# Shaping a nanobody against a tellurite resistance protein

A binder for this tellurite resistance protein from Alphaproteobacteria faces a chemically mixed site, where exposed hydrophobic side chains lie among glutamates and polar loops. Covering the nonpolar surface releases water favorably, but burying a charged or polar group is costly unless it finds a partner.

Target sequence: MSYVRWSRNVNSHKTPSNQRPEGLPDGVEPYRQSPVFTQDSVPDAFLQEHNTKDGVWAVIHVDSGKLFFEVPSTGTEKTLEAGDITVAEPVVPHRVEPIGAVSFWVEFWR

Starting nanobody: QVQLQESGGGLVQAGGSLRLSCAASGNISVISIMGWYRQAPGKEREFVAAILRRGSTDYADSVKGRFTISRDNAKNTVYLQMNSLKPEDTAVYYCASDALGYWGQGTQVTVSS

Computed backbone of the complex, before any changes:
């Protein structure tokens, strides 16, 4: 998962240069972006519990529609809407599930 | 495995009401979201409503204020109360956990003008 397999950093996705998602420790930086996923293209692995490697945060961005986010070990459940962001912490199993039509993408930080 | 069984469809005049039921059985603990989808003739299946395990709900804009999704955890049953029905609501209605691939057989709702 550390390889930039999907795309380079020239995607139209943006995190404003002076905004840092909450929940990230000082000193980590974005290094990879996924493609945009929809309810039809979301990887099956994302729908099941999965986790990042140690030291890798996943920042989930919802561009349109709604995305369910769940961390079973803590009981966290969130419905993310257009413009919402959430952070999946390293190693902690989590999953997502589209609620109807959605577009979202993931930015990895380390 | 999960089995989903819809009931409550039928023929109703515009302005009327129907209540659909979806009984879930099997390994239902794997399902966090239950939803209703519908497919009208010649159209793609579309999202109608969803309810989370903890009771949070969501609706398509076309049904907000007219349809209400609810659940009875003791019966493992999800309901769709449909009020102020319009001919445009005519469709086969499916209970589903779409992303996990669990779908009922569908129940026909026909709204006559």
């Amino acid at each position: 998962m550390s390889y930039v397999r999907w795309s380079r950093n020239v995607n139209s996705h943006k995190t404003p240069s002076n905004q840092r998602p909450e929940g990230l420790p000082d000193g980590v930086e974005p290094y990879r972006q996924s493609p945009v996923f929809t309810q039809d293209s979301v990887p099956d692995a994302f729908l099941q519990e999965h986790n990042t490697k140690d030291g890798v945060w996943a920042v989930i961005h919802v561009d349109s529609g709604k995305l369910f986010f769940e961390v079973p070990s803590t009981g966290t459940e969130k419905t993310l809407e257009a413009g919402d962001i959430t952070v999946a912490e390293p190693v902690v199993p989590h999953r997502v599930e589209p609620i109807g039509a959605v577009s979202f993408w993931v930015e990895f930080w380390r | 495995q999960v089995q989903l069984q819809e009931s409550g469809g039928g023929l109703v005049q515009a302005g009327g009401s129907l209540r659909l039921s979806c009984a879930a059985s099997g390994n239902i603990s794997v399902i966090s979201i239950m939803g209703w989808y519908r497919q009208a003739p010649g159209k793609e299946r579309e999202f109608v409503a969803a309810i989370l395990r903890r009771g949070s709900t969501d609706y398509a804009d076309s049904v907000k204020g007219r349809f209400t999704i609810s659940r009875d955890n003791a019966k493992n049953t999800v309901y769709l109360q449909m009020n102020s029905l319009k001919p445009e609501d005519t469709a086969v209605y499916y209970c589903a956990s779409d992303a996990l691939g669990y779908w009922g057989q569908g129940t026909q709702v026909t709204v006559s003008s």

Residues are numbered sequentially along each chain, without an antibody numbering scheme. All structures and binding outcomes here come from computation, not measurement.

At the start, the binder's I33, F47 and L52 cover the target's F68 and I99 between them. Binder R53 and R54 form salt bridges with the target's E70/E77 acidic patch, and binder D58 pairs with target K66. Each candidate alters the binder and is compared with the baseline, the best design so far.

## L52V+S97N+D98Y

For this binder, L52V+S97N+D98Y is predicted to help binding. In CDR2, V52 keeps leucine's contact with target F68. In CDR3, N97 hydrogen-bonds to target E97, which serine only grazed, and Y98 lies against target Q39, I99 and G100, where aspartate had no lasting partner.

The binder also repositions, with its S32 trading target E70 for E97. No single change can take the credit, and all three enter the baseline.

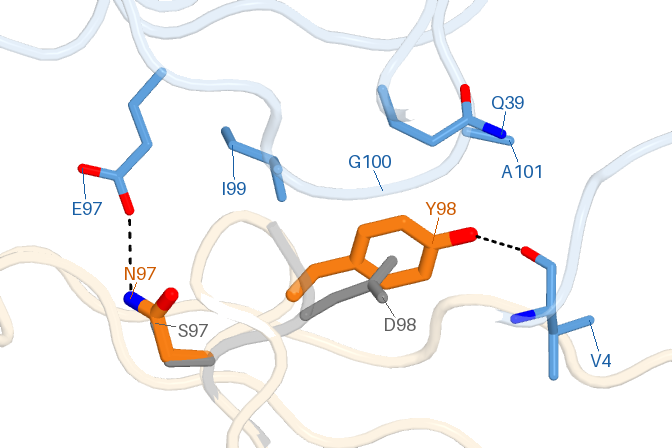
D98Y and S97N near target Q39, E97, I99 and G100, with the old binder laid onto the new pose, old side chains gray, new ones orange and target residues blue. Throughout, dashed lines are the polar contacts of just the one model drawn; the description keeps to bonds found in a majority of the models.

## G101E

Relative to the baseline, G101E makes the predicted interaction much weaker. This CDR3 glycine has no steady contact with the target, and the variant cannot be placed reliably. Glycine permits backbone angles that other residues resist, so glutamate may distort the loop. G101 stays.

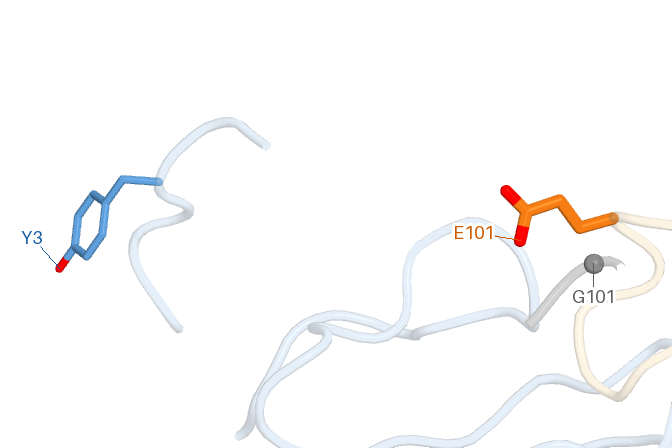
G101E shown with target Y3.

## A99W

Adding A99W should make binding weaker. The CDR3 alanine rests against target E97, whereas the tryptophan variant finds no dependable binding arrangement. An indole ring is probably too large for the space a methyl group occupies, and alanine is kept.

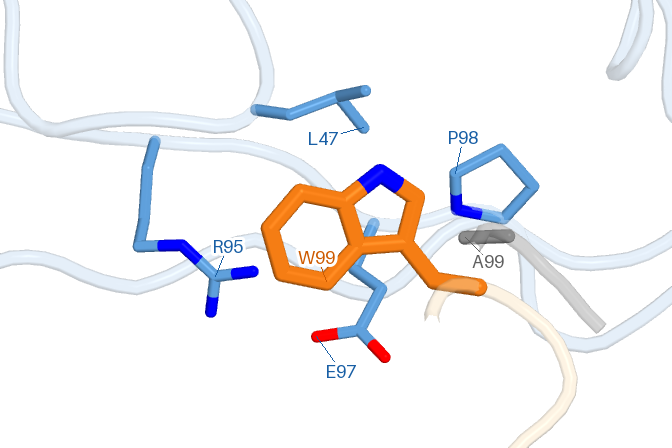
A99W beside target L47, R95, E97 and P98.

## N97M

N97M is predicted to hinder binding severely. Methionine cannot reproduce asparagine's hydrogen bond to target E97, and the model no longer settles on a complex. The longer, nonpolar side chain may fit poorly beside a carboxylate or disturb the base of CDR3. The baseline stands.

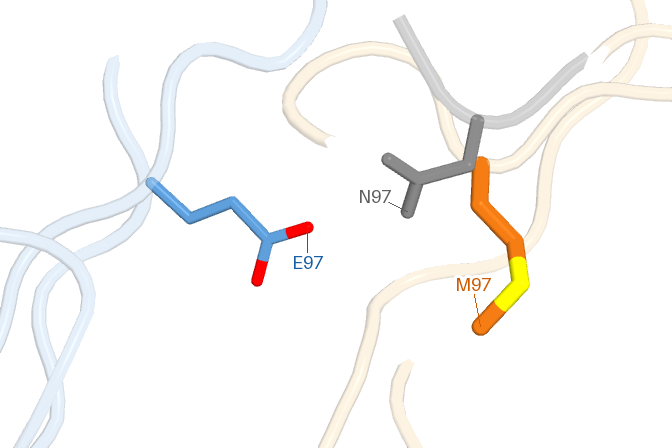
N97M with target E97.

## Y98Q

Against the baseline, Y98Q makes the modelled interaction stronger. Glutamine gives up tyrosine's contact with target I99, stays against Q39 and G100, and adds a hydrogen bond to the G100 backbone. Binder F47 now touches target G100 and binder A99 reaches target L47, although binder Y37 loses its bond to the target's I99 backbone.

A flexible amide plausibly suits this loop's exposed backbone better than a bulky ring does. Y98Q is carried forward.

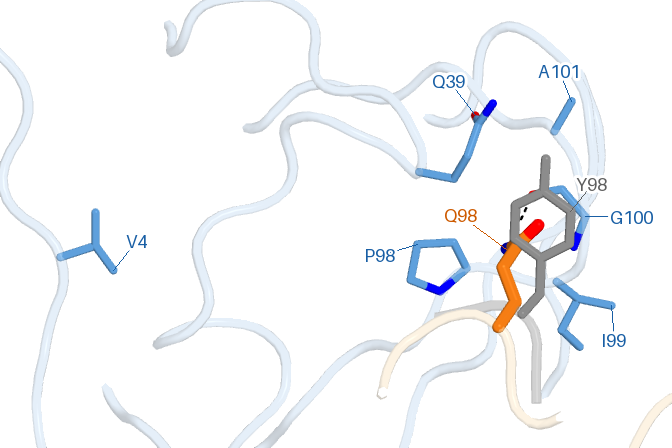
Y98Q among target Q39, P98, I99 and G100.

## V52F

Introducing V52F should weaken binding. Phenylalanine retains valine's contact with target F68 and extends to I99, but binder F47, Q98 and A99 lose touch with target G100, Q39 and L47, respectively. The larger side chain seems to gain locally while prying the rest of the interface apart. Valine remains.

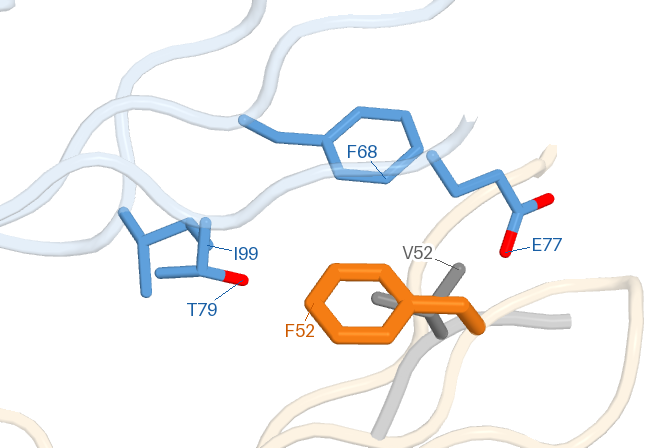
V52F near target F68, E77, T79 and I99.

## Q98N

For this binder, Q98N is computed to hinder binding greatly. Glutamine's contacts with target Q39 and G100 disappear, including the backbone hydrogen bond, and binder S32 releases target E97. Asparagine offers the same amide on a chain one methylene shorter, which suggests that reach matters here. Q98 is retained.

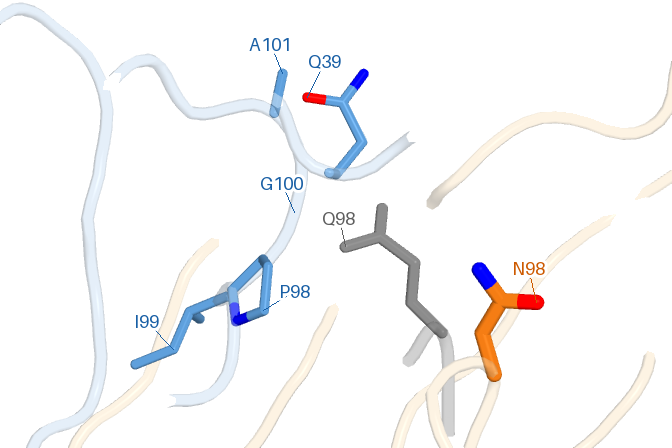
Q98N with target Q39, P98, I99 and G100.

## N97S

Relative to the baseline, N97S makes the predicted interaction stronger. The restored serine has no steady target contact, and the hydrogen bonds from binder N97 and S32 to target E97 both vanish.

The contacts do not explain the gain. A small residue may simply fit the base of CDR3 best, consistent with methionine's poor showing. S97 joins the baseline.

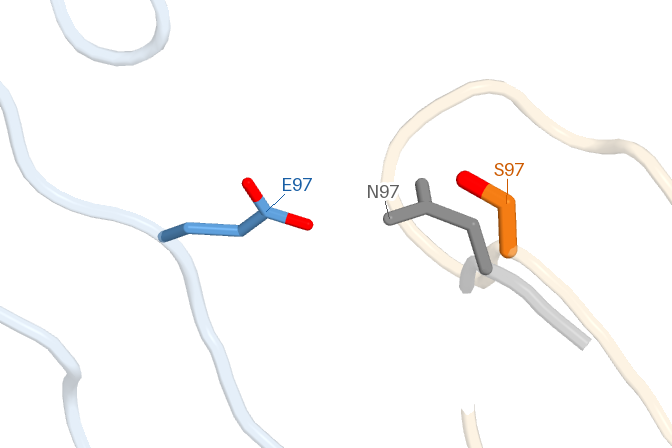
N97S beside target E97.

## A50V

Adding A50V should make binding much weaker. The CDR2 alanine only brushes target I99, while valine presses against it. That apparently favorable hydrophobic contact does not account for the loss, though a branched side chain might crowd its neighbors. Alanine stays.

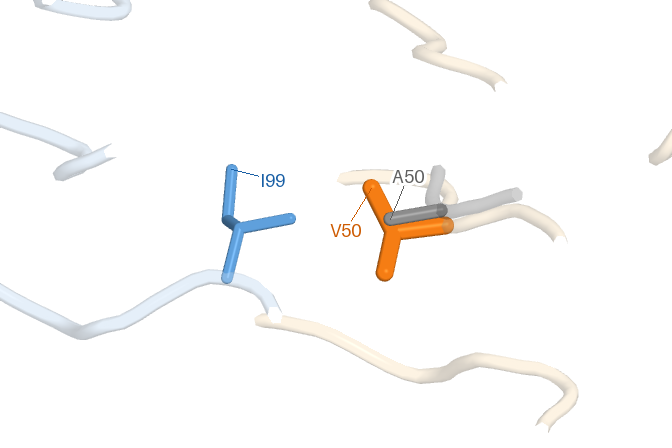
A50V next to target I99.

## A99V

A99V is expected to hinder binding. Valine keeps alanine's contacts with target L47 and E97 and also touches P98. Together with the tryptophan result, this suggests a tight space where extra volume costs more than extra contact repays. The change is dropped.

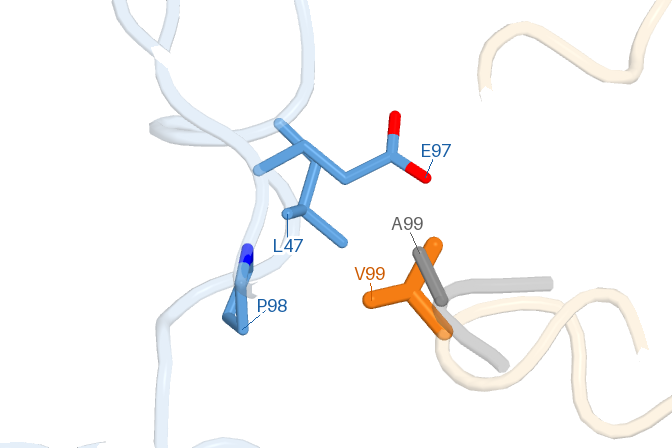
A99V among target L47, E97 and P98.

## R54H+A99N

Compared with the baseline, R54H+A99N makes the modelled interaction far weaker. In CDR2, histidine replaces arginine's salt bridge to target E77 with a hydrogen bond. N99 hydrogen-bonds to target E97 but loses alanine's contact with L47.

The binder moves, gaining hydrogen bonds to target T79 and K66 while its F47 leaves target I99. Lost positive charge and added bulk are both plausible causes, and this pairing cannot separate them. Neither change is kept.

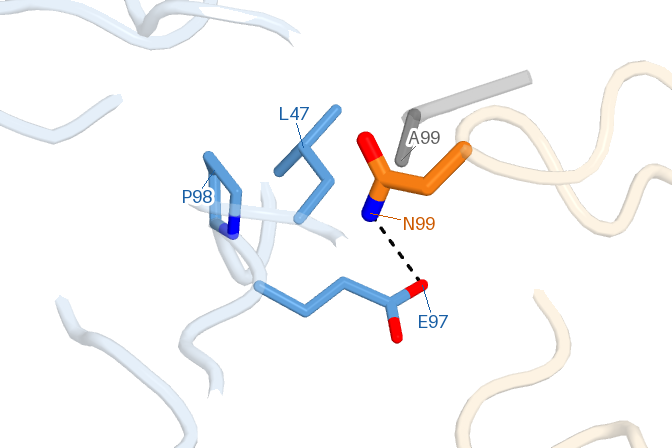
A99N with target L47, E97 and P98.

## I33Y+D58W

Adding I33Y+D58W should make binding tighter. In CDR1, Y33 keeps isoleucine's contacts with target E97 and I99, leaves F68, and hydrogen-bonds to the G100 backbone. In CDR2, W58 gives up aspartate's salt bridge to target K66 but also removes a negative charge near target E81. Its ring covers target F68 and I99 and hydrogen-bonds to T79.

Elsewhere, binder V30, R54 and S56 gain polar links to target Q48, E70 and E77, respectively. Both new aromatic residues combine a broad face with a hydrogen-bonding group, which plausibly suits a hydrophobic patch with a polar rim. The pair enters the baseline.

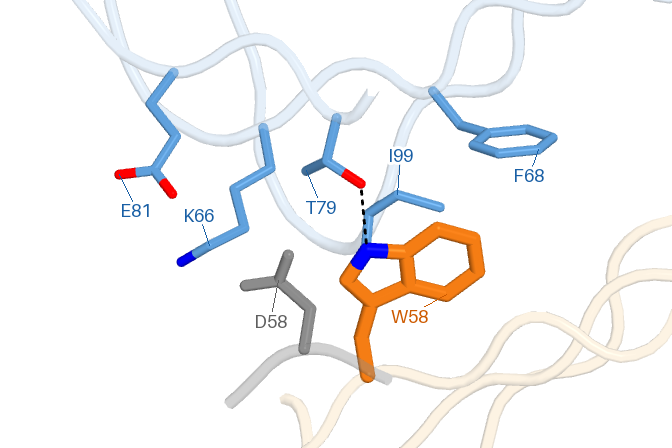
D58W among target K66, F68, T79, E81 and I99.

## Y33F+W58D

For this binder, Y33F+W58D is predicted to hinder binding badly. It removes both the tyrosine hydroxyl, the likely partner of the target's G100 backbone, and the indole covering target F68 and I99. No trustworthy complex emerges, and the loss cannot be divided between the changes. The baseline holds.

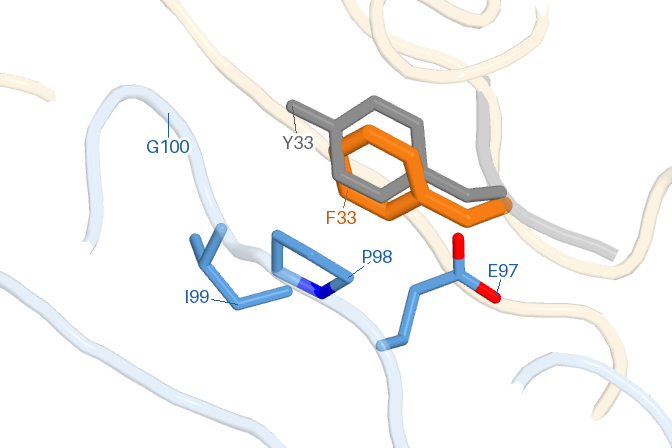
Y33F near target E97, P98, I99 and G100, with the variant laid onto the earlier design's pose.

## S32N+W58M

Relative to the baseline, S32N+W58M makes the computed interaction weaker. The CDR1 serine hydrogen-bonds to target R95; asparagine stays engaged there and adds bonds to target Q48 and the L47 backbone. M58 still touches target I99 but lacks tryptophan's contacts with F68 and T79.

Binder Y33 also loses target I99 and G100, and binder Q98 loses its bond to the target's P98 backbone. The new polar contacts apparently fail to offset these losses, though neither change is isolated. Both are discarded.

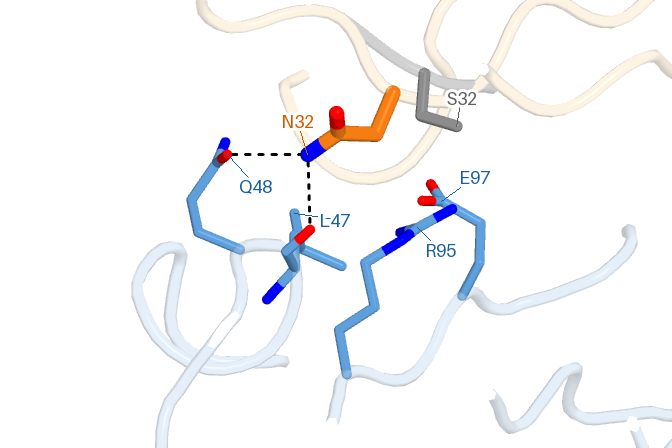
S32N beside target L47, Q48, R95 and E97.

## W58D

Introducing W58D alone should make binding much weaker. With tryptophan's contacts to target F68, I99 and T79 removed, the binder's placement becomes uncertain even though its Y33 is intact. This isolates position 58: in the current design, the indole appears far better suited than a carboxylate, despite aspartate's earlier salt bridge. W58 stays.

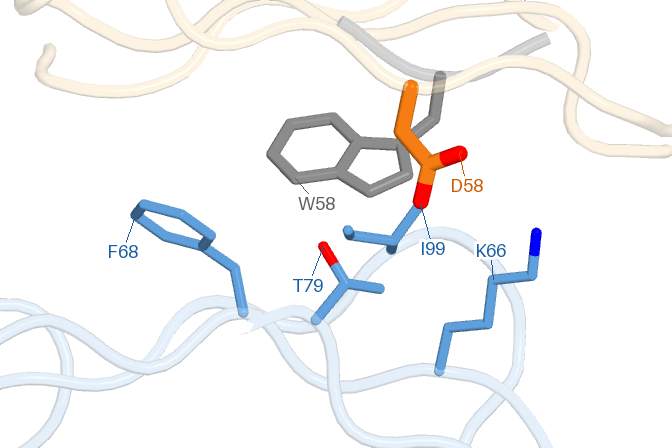
W58D with target K66, F68, T79 and I99.

## R54F

R54F is predicted to hinder binding sharply. Arginine forms a salt bridge with target E70, whereas phenylalanine finds no lasting partner and the binder shifts. As the histidine-containing candidate also hinted, the acidic patch seems to call for a long, positively charged side chain. R54 is kept.

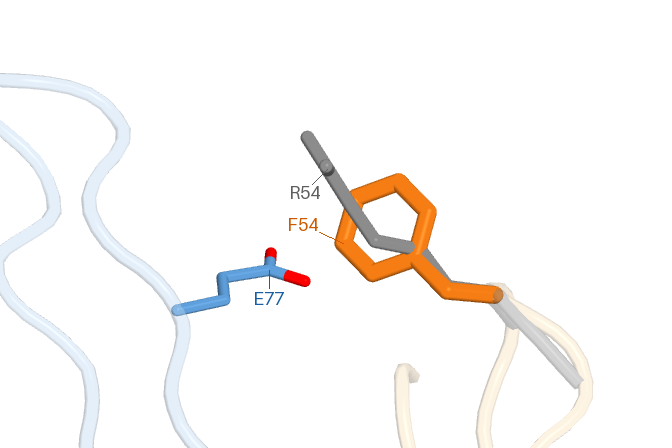
R54F with target E77, the old binder laid onto the new pose.

## Q98H

Against the baseline, Q98H makes the modelled interaction much weaker. Glutamine touches target Q39 and hydrogen-bonds to the P98 and G100 backbone. Histidine instead lies against target L47 and E97, hydrogen-bonding to the latter.

The binder reorients and gains some contacts, including a salt bridge from its R53 to target E77, but its Y33 leaves target I99 and G100. The ring apparently cannot replace glutamine's hold on that loop, so Q98 remains.

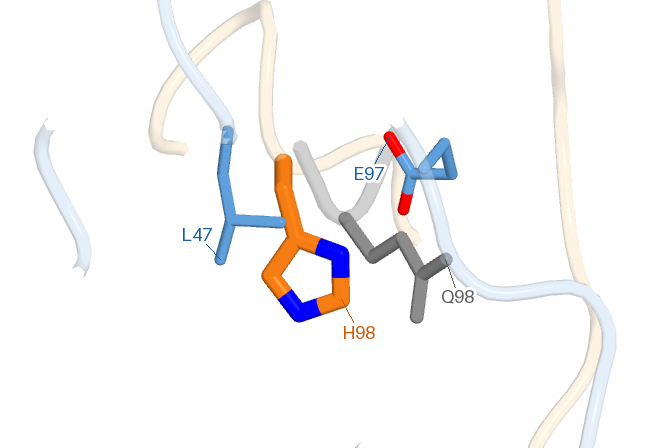
Q98H near target L47 and E97, with the old binder laid onto the new pose.

## V52F alongside Y33 and W58

Adding V52F to this baseline should make binding far weaker. Valine's contact with target F68 gives way to a complex that cannot be modelled reliably. The penalty exceeds that of the earlier V52F candidate, perhaps because binder W58 now also occupies the surface over F68. Valine is retained.

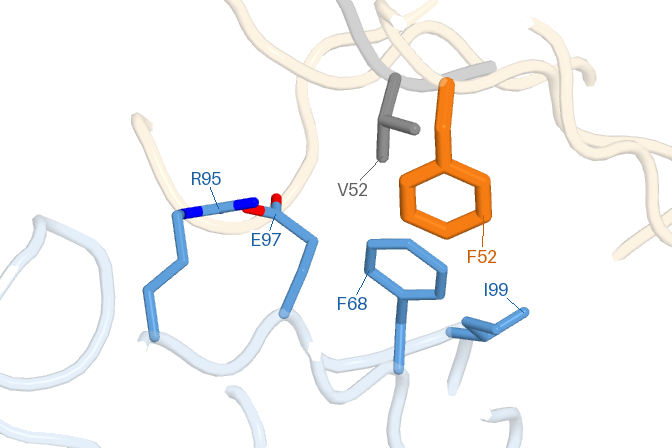
V52F with target F68, R95, E97 and I99.

## What the target asks of a binder

The best design is the baseline established by I33Y+D58W. It differs from the start by I33Y+L52V+D58W+D98Q, has a confidently modelled interface, and is predicted to bind far better.

Final nanobody: QVQLQESGGGLVQAGGSLRLSCAASGNISVISYMGWYRQAPGKEREFVAAIVRRGSTWYADSVKGRFTISRDNAKNTVYLQMNSLKPEDTAVYYCASQALGYWGQGTQVTVSS

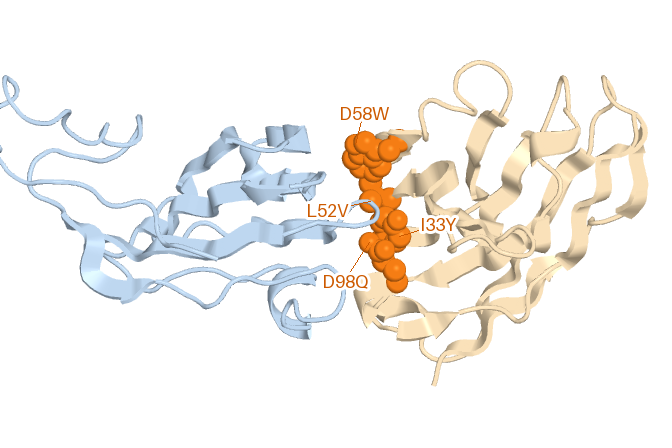
The final complex, with the target pale blue, the binder pale orange and side chains that differ from the start as orange spheres.

The predictions favor covering target F68 and I99 with fitted hydrophobic side chains: tryptophan at binder position 58, which also hydrogen-bonds to target T79, supported by a compact V52 and framework F47. They favor hydrogen bonds to the target backbone around G100, supplied by glutamine at 98 and tyrosine at 33, although the tyrosine's own contribution is not isolated. The acidic patch at target E70 and E77 appears to want arginine at binder position 54.

The predictions also favor keeping binder A50, S97, A99 and G101 small. They argue against phenylalanine at 52 or 54, aspartate at 58, and asparagine or histidine at 98. On this surface, an added contact appears useful only when the side chain that makes it fits without displacing the others.